Scientist: The target is an integrase zinc-binding domain-containing protein from Psathyrellaceae, or possibly one domain of it: MMDKFLGPNTHEASAHNHFVENWYNWHTDHPHLDEALLSGCASYRAFQRYLSGDDIYLLPRNKFELESILRRYAHDAIHNAISQSRSPLQTGGYRRICHHAEQSIRDVLATDNNTQILLGLHRRNTTSTKASSPRKPSSTDRSIATT

The starting design is an antibody Fv: VH: EVQLVQSGPELKKPGASVKVSCKASGYSSTDELMNWVRQAPGQGLEWMGWINTKTGEPTYADDFKGRFVFSLDTSVSTAYLQISSLKAEDTAVYYCERLGKNSNWGQGTLVTVSS VL: DIQVTQSPSSLSASVGDRVTITCITSTDPSFFLNWYQQKPGKVPKLLISGADLLKPGVPSRFSGSGSGTDFTLTISSLQPEDVATYYCLQMGKDSFTFGQGTKVEIK

Folding the sequences together gives this model.
């Protein structure tokens, strides 16, 4: 599912993999956090979190609401990564990281029919009064539902 | 590939001390932490702490502050775990793990504390 | 201090079954969570780093997922060689914490 939105050749997927492979950088002192790496990873994690569906209080009804949720998730990922790090941000770094993560989110939502797929993704579980007819077994998507 | 070889099993009485060695061989430029992990007989893994292999700075889990000392001898690529004032409850297998991009484990060292 | 709760503590399943093991952390580890496999009489082996990154040489039936404080290791089709105890490890900036372990058996 992630591969449809942020496949392995994207900067965001590479940034995520770099974070997980170099976790020891968060436990040692370094001069500064890598802004491109953090922004890419934050966008990747925002989409992972949205795909899980476990903490969406109100499902988004349009692109604006969807982007707002993803932006909040990216900001949460940025804040959490900063709190785990021994390295400081450069001056203005927080604003730049947030801006680049938000741009990544917009670019993904503007690609193909990604917005429509993401808007519809979780609605089958909440609109099932007529939905016994949709025959997609949600059990095959359990990785999305695990938070 | 890094290989870790630990010192052999130890049989000690309560109140004694023991020093477990963990010798690294092979090449790795990415690993920065040497973890120490305890496993009592029939029990799970318990993180004891790490030592930074570049700086020699140890960090201890709360339950292992005091009688447990990590050290390095970089001239022989060897990490050490010293346990003083041994108690019966210290009976366990002690592992070293070099953790970074990769994970390499020593074979474990059984320390038995018996009166 | 960080607490890590792993469940179930043990399970028994048939060959080919889907197996799910969960790890709940008291704080968000920012994906700094590893999964280890320890076969009987063997040293632990890293299977998954960073919650979801499968290590080279690990069979593709293993996968990791999760976010926030809830993490899952999945074996899509259990094999006889998967009999082991599985551990999650949370790697905080000042401390690491293992889960209690999950013993997986056939039948």
């Amino acid at each position: 599912m992630m591969d449809k939105f942020l496949g392995p050749n994207t900067h965001e997927a590479s940034a995520h993999n770099h974070f997980v492979e170099n976790w020891y950088n968060w436990h040692t002192d370094h001069p500064h956090l890598d802004e491109a790496l953090l922004s890419g990873c934050a966008s990747y994690r925002a989409f992972q979190r949205y795909l899980s569906g476990d903490d969406i209080y109100l499902l988004p009804r349009n692109k604006f609401e969807l982007e707002s949720i993803l932006r909040r998730y990216a900001h949460d990922a940025i804040h959490n990564a900063i709190s785990q790090s021994r390295s400081p941000l450069q001056t203005g770094g927080y604003r730049r990281i947030c801006h680049h993560a938000e741009q990544s989110i917009r670019d993904v939502l503007a690609t193909d029919n990604n917005t429509q797929i993401l808007l519809g993704l979780h609605r089958r579980n909440t609109t099932s009064t007529k939905a016994s007819s949709p025959r997609k077994p949600s059990s095959t998507d359990r990785s999305i539902a695990t938070t | 590939e890094v290989q870790l070889v630990q010192s052999g099993p130890e049989l000690k009485k309560p109140g004694a001390s023991v020093k477990v060695s963990c010798k690294a061989s092979g090449y790795s430029s990415t690993d920065e932490l040497m973890n120490w992990v305890r496993q009592a007989p029939g029990q799970g893994l318990e993180w004891m702490g790490w030592i930074n292999t570049k700086t020699g700075e140890p960090t201890y889990a709360d339950d292992f502050k005091g009688r447990f000392v990590f050290s390095l001898d970089t001239s022989v690529s060897t990490a050490y775990l010293q346990i003083s004032s041994l108690k019966a409850e210290d009976t366990a297998v002690y592992y070293c793990e070099r953790l970074g991009k990769n994970s390499n484990w020593g074979q474990g060292t059984l320390v038995t504390v018996s009166s | 201090d960080i607490q890590v709760t792993q469940s179930p503590s043990s399970l028994s399943a048939s060959v080919g079954d889907r197996v799910t093991i969960t790890c709940i952390t008291s704080t968000d580890p920012s994906f700094f969570l590893n999964w280890y496999q320890q076969k009987p009489g063997k040293v632990p082996k890293l299977l998954i780093s960073g919650a979801d990154l499968l290590k080279p040489g690990v069979p593709s039936r293993f996968s990791g997922s999760g976010s926030g404080t809830d993490f899952t290791l999945t074996i899509s089709s259990l094999q006889p060689e998967d009999v082991a105890t599985y551990y999650c490890l949370q790697m905080g900036k000042d401390s690491f914490t293992f889960g209690q372990g999950t013993k997986v058996e056939i039948k």

How does it sit?

Colleague: These structures and binding effects are all computed, and no experiment has tested them. Numbering is sequential along each chain; binder residues carry VH or VL, and unlabelled ones are the target's.

VH L33 and L99 join VL F32, M91 and F96 around W23. VL F31 rests against R45 and Q48, and VL D94 forms a salt bridge with R86.

Scientist: Does VL S30V+G92S raise, lower or preserve binding?

Colleague: It raises predicted binding and becomes the running best. VL V30 trades serine's hydrogen bond to N80 for packing there, and its backbone bonds to R45. VL S92, like the glycine, only grazes Q84, while VL K93 gains a backbone bond to Q84. Either substitution could be responsible.

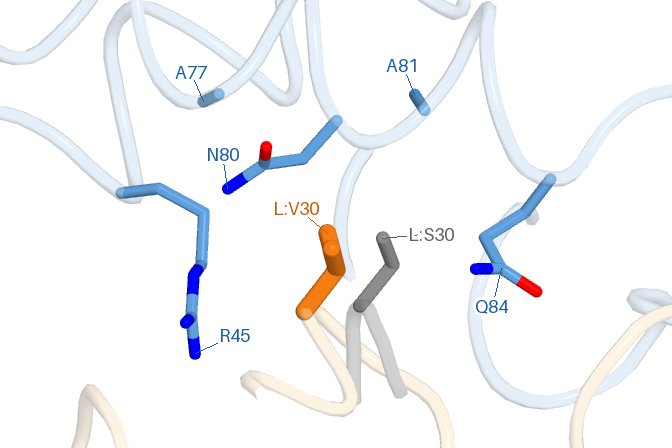
VL S30V near R45 and N80, with the old side chain gray, the new one orange and target residues blue. The close-ups each come from a single predicted structure, whose polar contacts are dashed; only those that persist from model to model count as bonds in the text.

Scientist: Is VL F31A an improvement or a regression?

Colleague: A predicted regression. Phenylalanine lies against F19, C41 and R45, whereas alanine only brushes H16, V20 and R45. A methyl group probably leaves too much space unfilled.

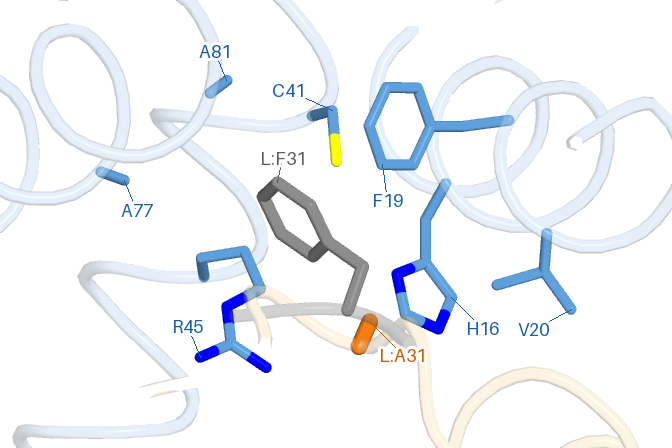
VL F31A near F19, C41 and R45.

Scientist: Would you expect VL F31Y+F32M to help engagement?

Colleague: No, it should hinder it. The pose shifts, with VL Y31 keeping the old contacts and adding a hydrogen bond to the C41 backbone. VL M32 retains W23 but loses F19 and Q84. Losing that ring may be the cost, though neither change is isolated.

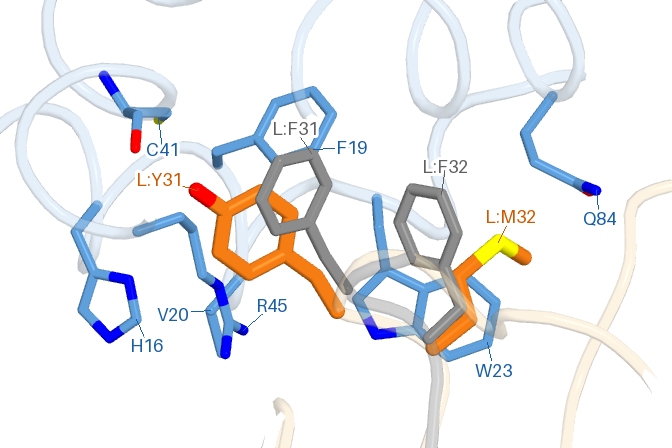
VL F31Y+F32M near F19, W23, C41 and Q84.

Scientist: Would VH D31I + VL V30Q bind any differently?

Colleague: Yes, far more weakly in the prediction, with no reliable pose. VH D31 only skims Y24, while VL V30 sits against N80. The longer, polar glutamine may fit poorly, but isoleucine could also be to blame.

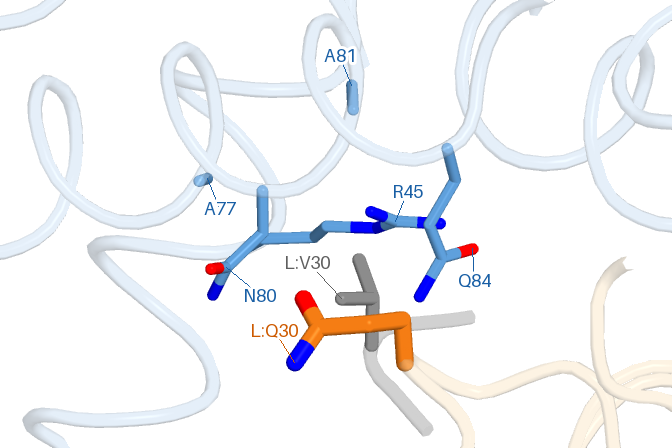
VL V30Q near R45 and N80.

Scientist: Would VH K101H + VL F32K strengthen the grip?

Colleague: No, the modelled grip weakens sharply and the pose is uncertain. The pair removes the lysine beside E21 and puts a charge where a ring meets F19 and W23. Both are plausible penalties.

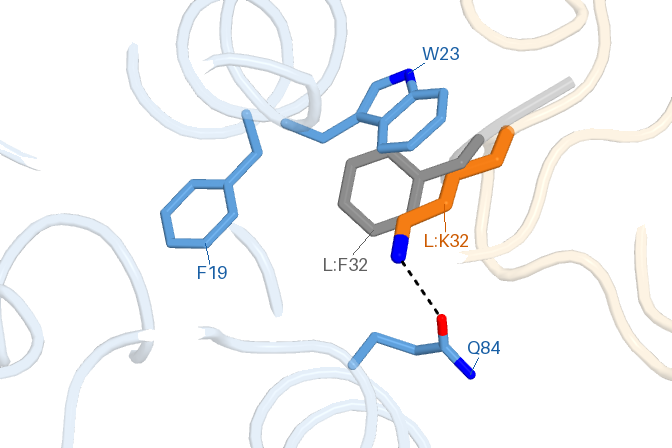
VL F32K near F19, W23 and Q84.

Scientist: True or false: VL F96I binds less tightly than the running best.

Colleague: True, as predicted, and no dependable pose emerges. Branched isoleucine may not reproduce the flat ring's fit against W23.

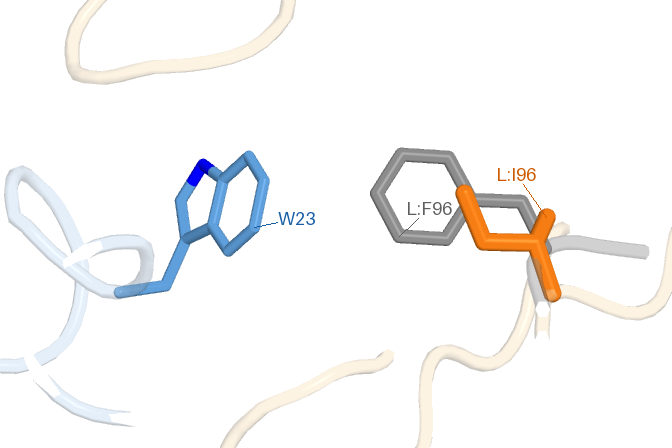
VL F96I beside W23.

Scientist: Does VL F96Y raise, lower or preserve binding?

Colleague: It lowers predicted binding. Tyrosine keeps W23 and adds a hydrogen bond to H27. Other contacts appear too, while VL D52 loses its bond to H16. They don't clearly explain the decline, but a ring alone seems insufficient.

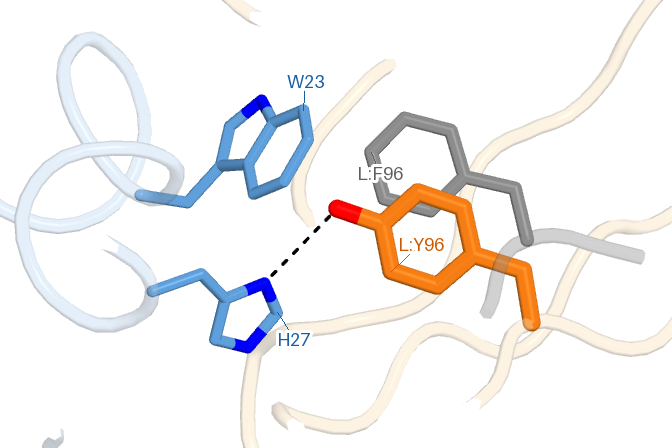
VL F96Y beside W23 and H27.

Scientist: Is VH D31K + VL F31D an improvement or a regression?

Colleague: A large predicted regression, without a trustworthy pose. Aspartate might seem suited to R45, but it removes the ring covering F19 and C41. The effect of the lysine, near Y24, can't be separated.

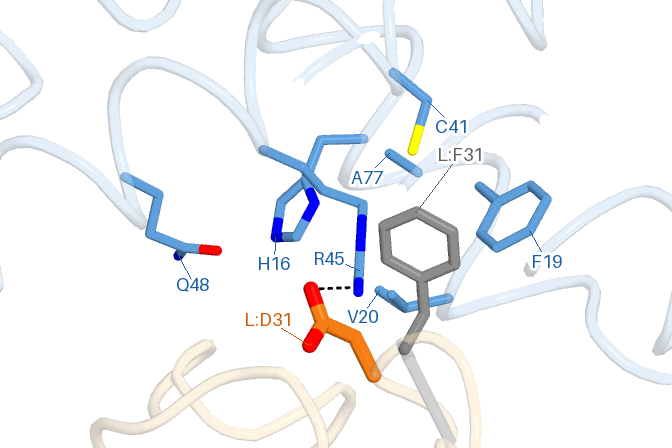
VL F31D near F19, C41 and R45.

Scientist: Would VL D94K help engagement?

Colleague: No, it should hinder it, and the binder's placement becomes uncertain. Lysine replaces the acid paired with R86, presumably turning attraction into repulsion.

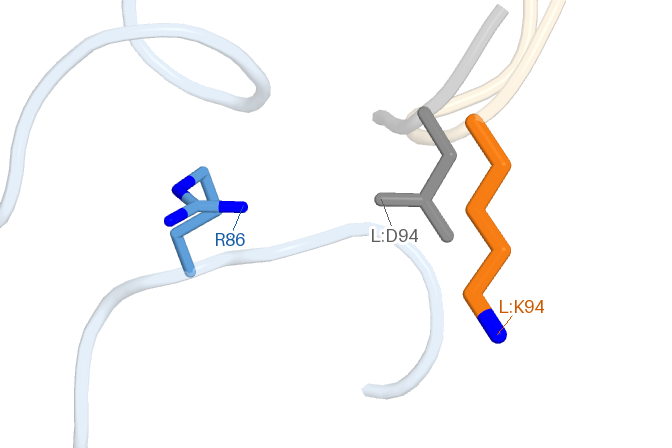
VL D94K beside R86.

Scientist: Would VH L33I + VL F31D bind any differently?

Colleague: Yes, it is predicted to bind much more weakly, with no settled pose. VH L33 has no consistent target contact in the running best, so suspicion falls on losing the VL F31 ring, as with alanine. Aspartate is still not isolated, though.

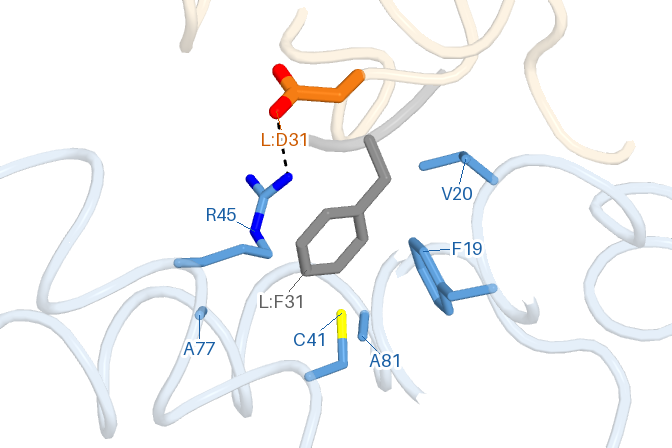
VL F31D among F19, V20, C41 and R45.

Scientist: Would VH E32Y + VL D52T strengthen the grip?

Colleague: Yes, the predicted grip strengthens, making this the running best. The pose shifts: VH Y32 meets N25 where glutamate met Y24, and VL T52 keeps the hydrogen bond to Q48 but drops H16. VH L99 and G100 gain backbone bonds to N25 and Y24 respectively, while VL D28 loses its bond to N80. The pair shares the credit.

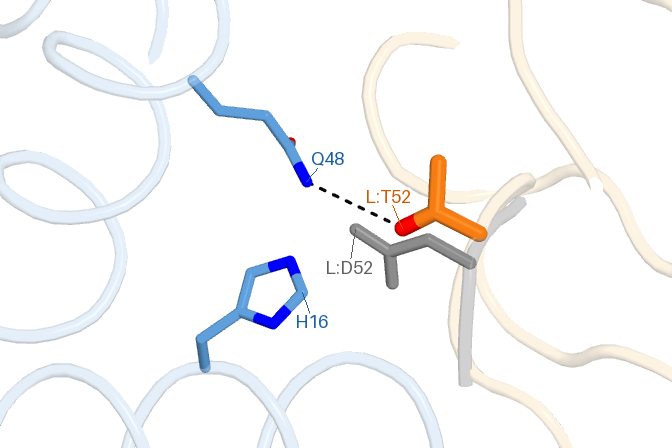
VL D52T near H16 and Q48.

Scientist: True or false: VH D31N binds less tightly.

Colleague: False; it is predicted to bind more tightly and is carried forward. In the shifted pose, VH D31 lies near D29, and neutral asparagine probably relieves that repulsion while only grazing N25. VH N52 and K54 now reach T28, although those new VH L99 and G100 bonds disappear.

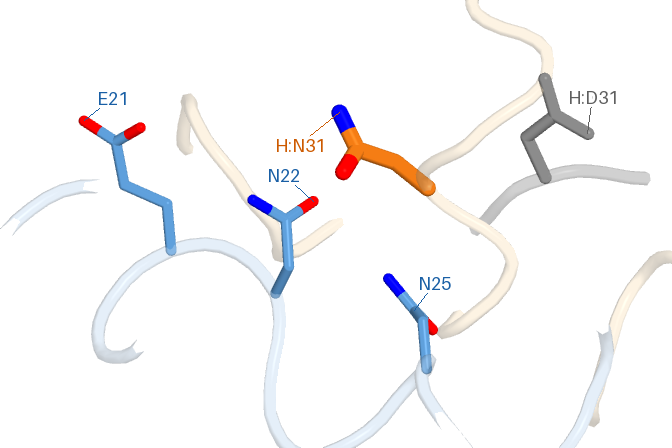
VH D31N near E21, N22 and N25, with the old binder laid onto the new pose.

Scientist: Does VH Y32S raise, lower or preserve binding?

Colleague: It lowers predicted binding greatly. Tyrosine now spans N25, T28 and D29 and hydrogen-bonds to D29. Serine only brushes Y24, and VH N52 and K54 lose T28. A small hydroxyl side chain apparently can't replace the ring's reach.

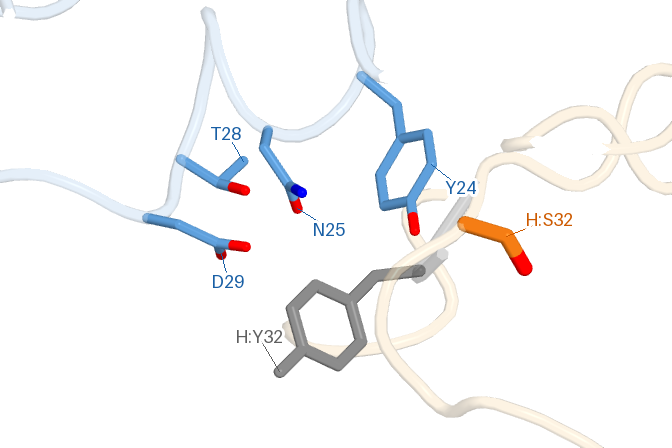
VH Y32S near Y24, N25, T28 and D29.

Scientist: Is VL P29G+G50I an improvement or a regression?

Colleague: A large computed regression, with no credible pose. The original residues only skim N80 and V20, respectively. Glycine might loosen its loop, or isoleucine might crowd the interface.

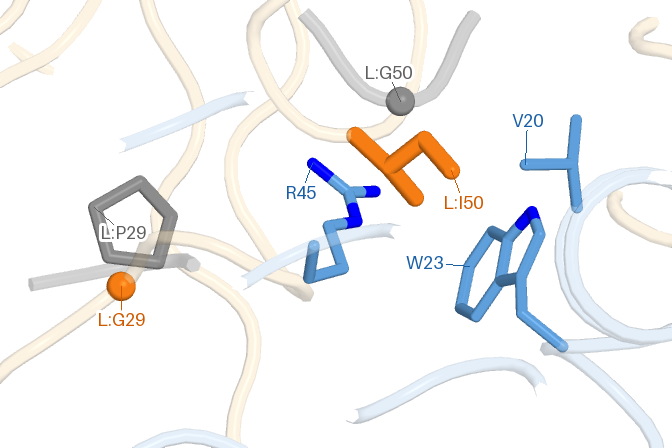
VL P29G+G50I near V20, W23 and R45.

Scientist: Would VL P29A help engagement?

Colleague: Yes, it should help, and it becomes the running best. Proline grazes N80 and alanine makes no lasting contact, so the contacts don't explain the gain. Perhaps the loop settles more easily.

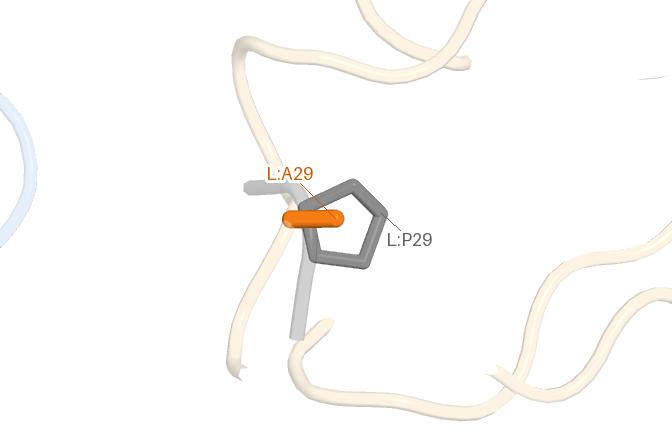
VL P29A, with no target residue close enough to be drawn.

Scientist: Would VL K93N bind any differently?

Colleague: Yes, more weakly in the prediction. Asparagine keeps the backbone bonds to Q84 and R86 and the packing against Q84, but VL D94 loses its salt bridge to R86. Lysine may help position that neighbour.

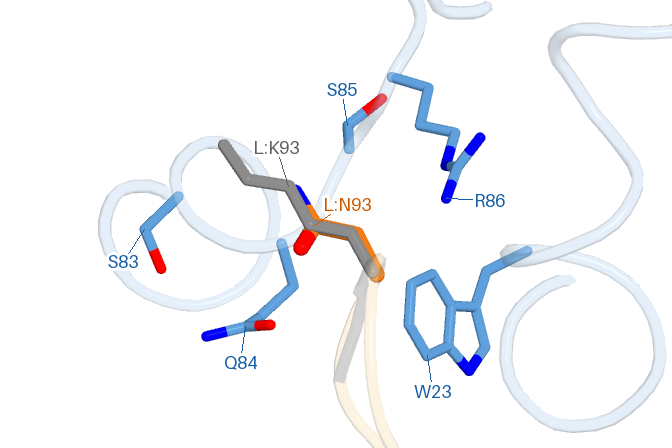
VL K93N near Q84 and R86.

Scientist: Would VL L53S strengthen the grip?

Colleague: No, the modelled grip weakens. Leucine lies against N17 and E21, while serine only skims H16 and N17. A new backbone bond from VH L99 to Y24 apparently doesn't offset the lost packing.

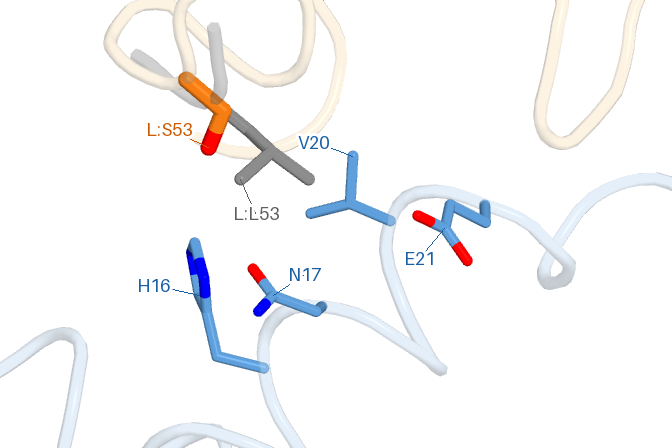
VL L53S near H16, N17 and E21.

Scientist: Which design is best overall?

Colleague: The one carrying VH D31N+E32Y and VL P29A+S30V+D52T+G92S. Its predicted binding is far better than the start's, and its interface is modelled with confidence: VH: EVQLVQSGPELKKPGASVKVSCKASGYSSTNYLMNWVRQAPGQGLEWMGWINTKTGEPTYADDFKGRFVFSLDTSVSTAYLQISSLKAEDTAVYYCERLGKNSNWGQGTLVTVSS VL: DIQVTQSPSSLSASVGDRVTITCITSTDAVFFLNWYQQKPGKVPKLLISGATLLKPGVPSRFSGSGSGTDFTLTISSLQPEDVATYYCLQMSKDSFTFGQGTKVEIK

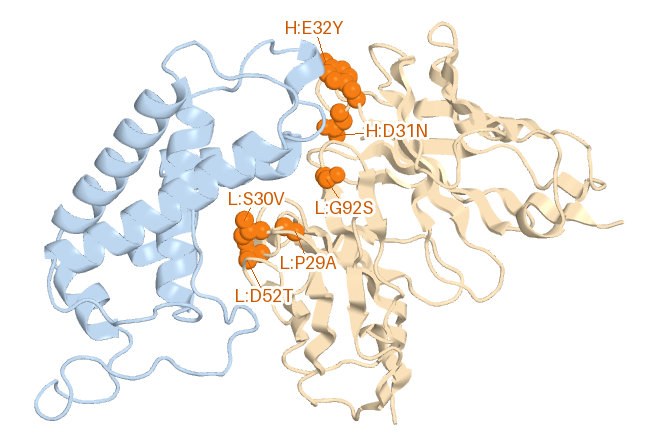
The final complex, with the target pale blue, the binder pale orange and side chains differing from the start as orange spheres.

Scientist: What does this target want from a binder?

Colleague: The predictions favor aromatic coverage: tyrosine at VH 32 across N25, T28 and D29, and phenylalanines at VL 31 and 32 over F19, C41, R45 and W23. Phenylalanine also beats both alternatives at VL 96, though it isn't among the final contacts. They favor leucine at VL 53 against N17 and E21, and aspartate at VL 94 facing R86, with lysine beside it at VL 93.

Neutral asparagine suits VH 31, and alanine suits VL 29. VL V30, S92 and T52 belong to favorable pairs, with their individual worth unresolved. The predictions argue against shrinking VH Y32, VL F31 or VL L53, and against placing like charges near D29 or R86. An extra hydrogen bond is no guarantee of a better design.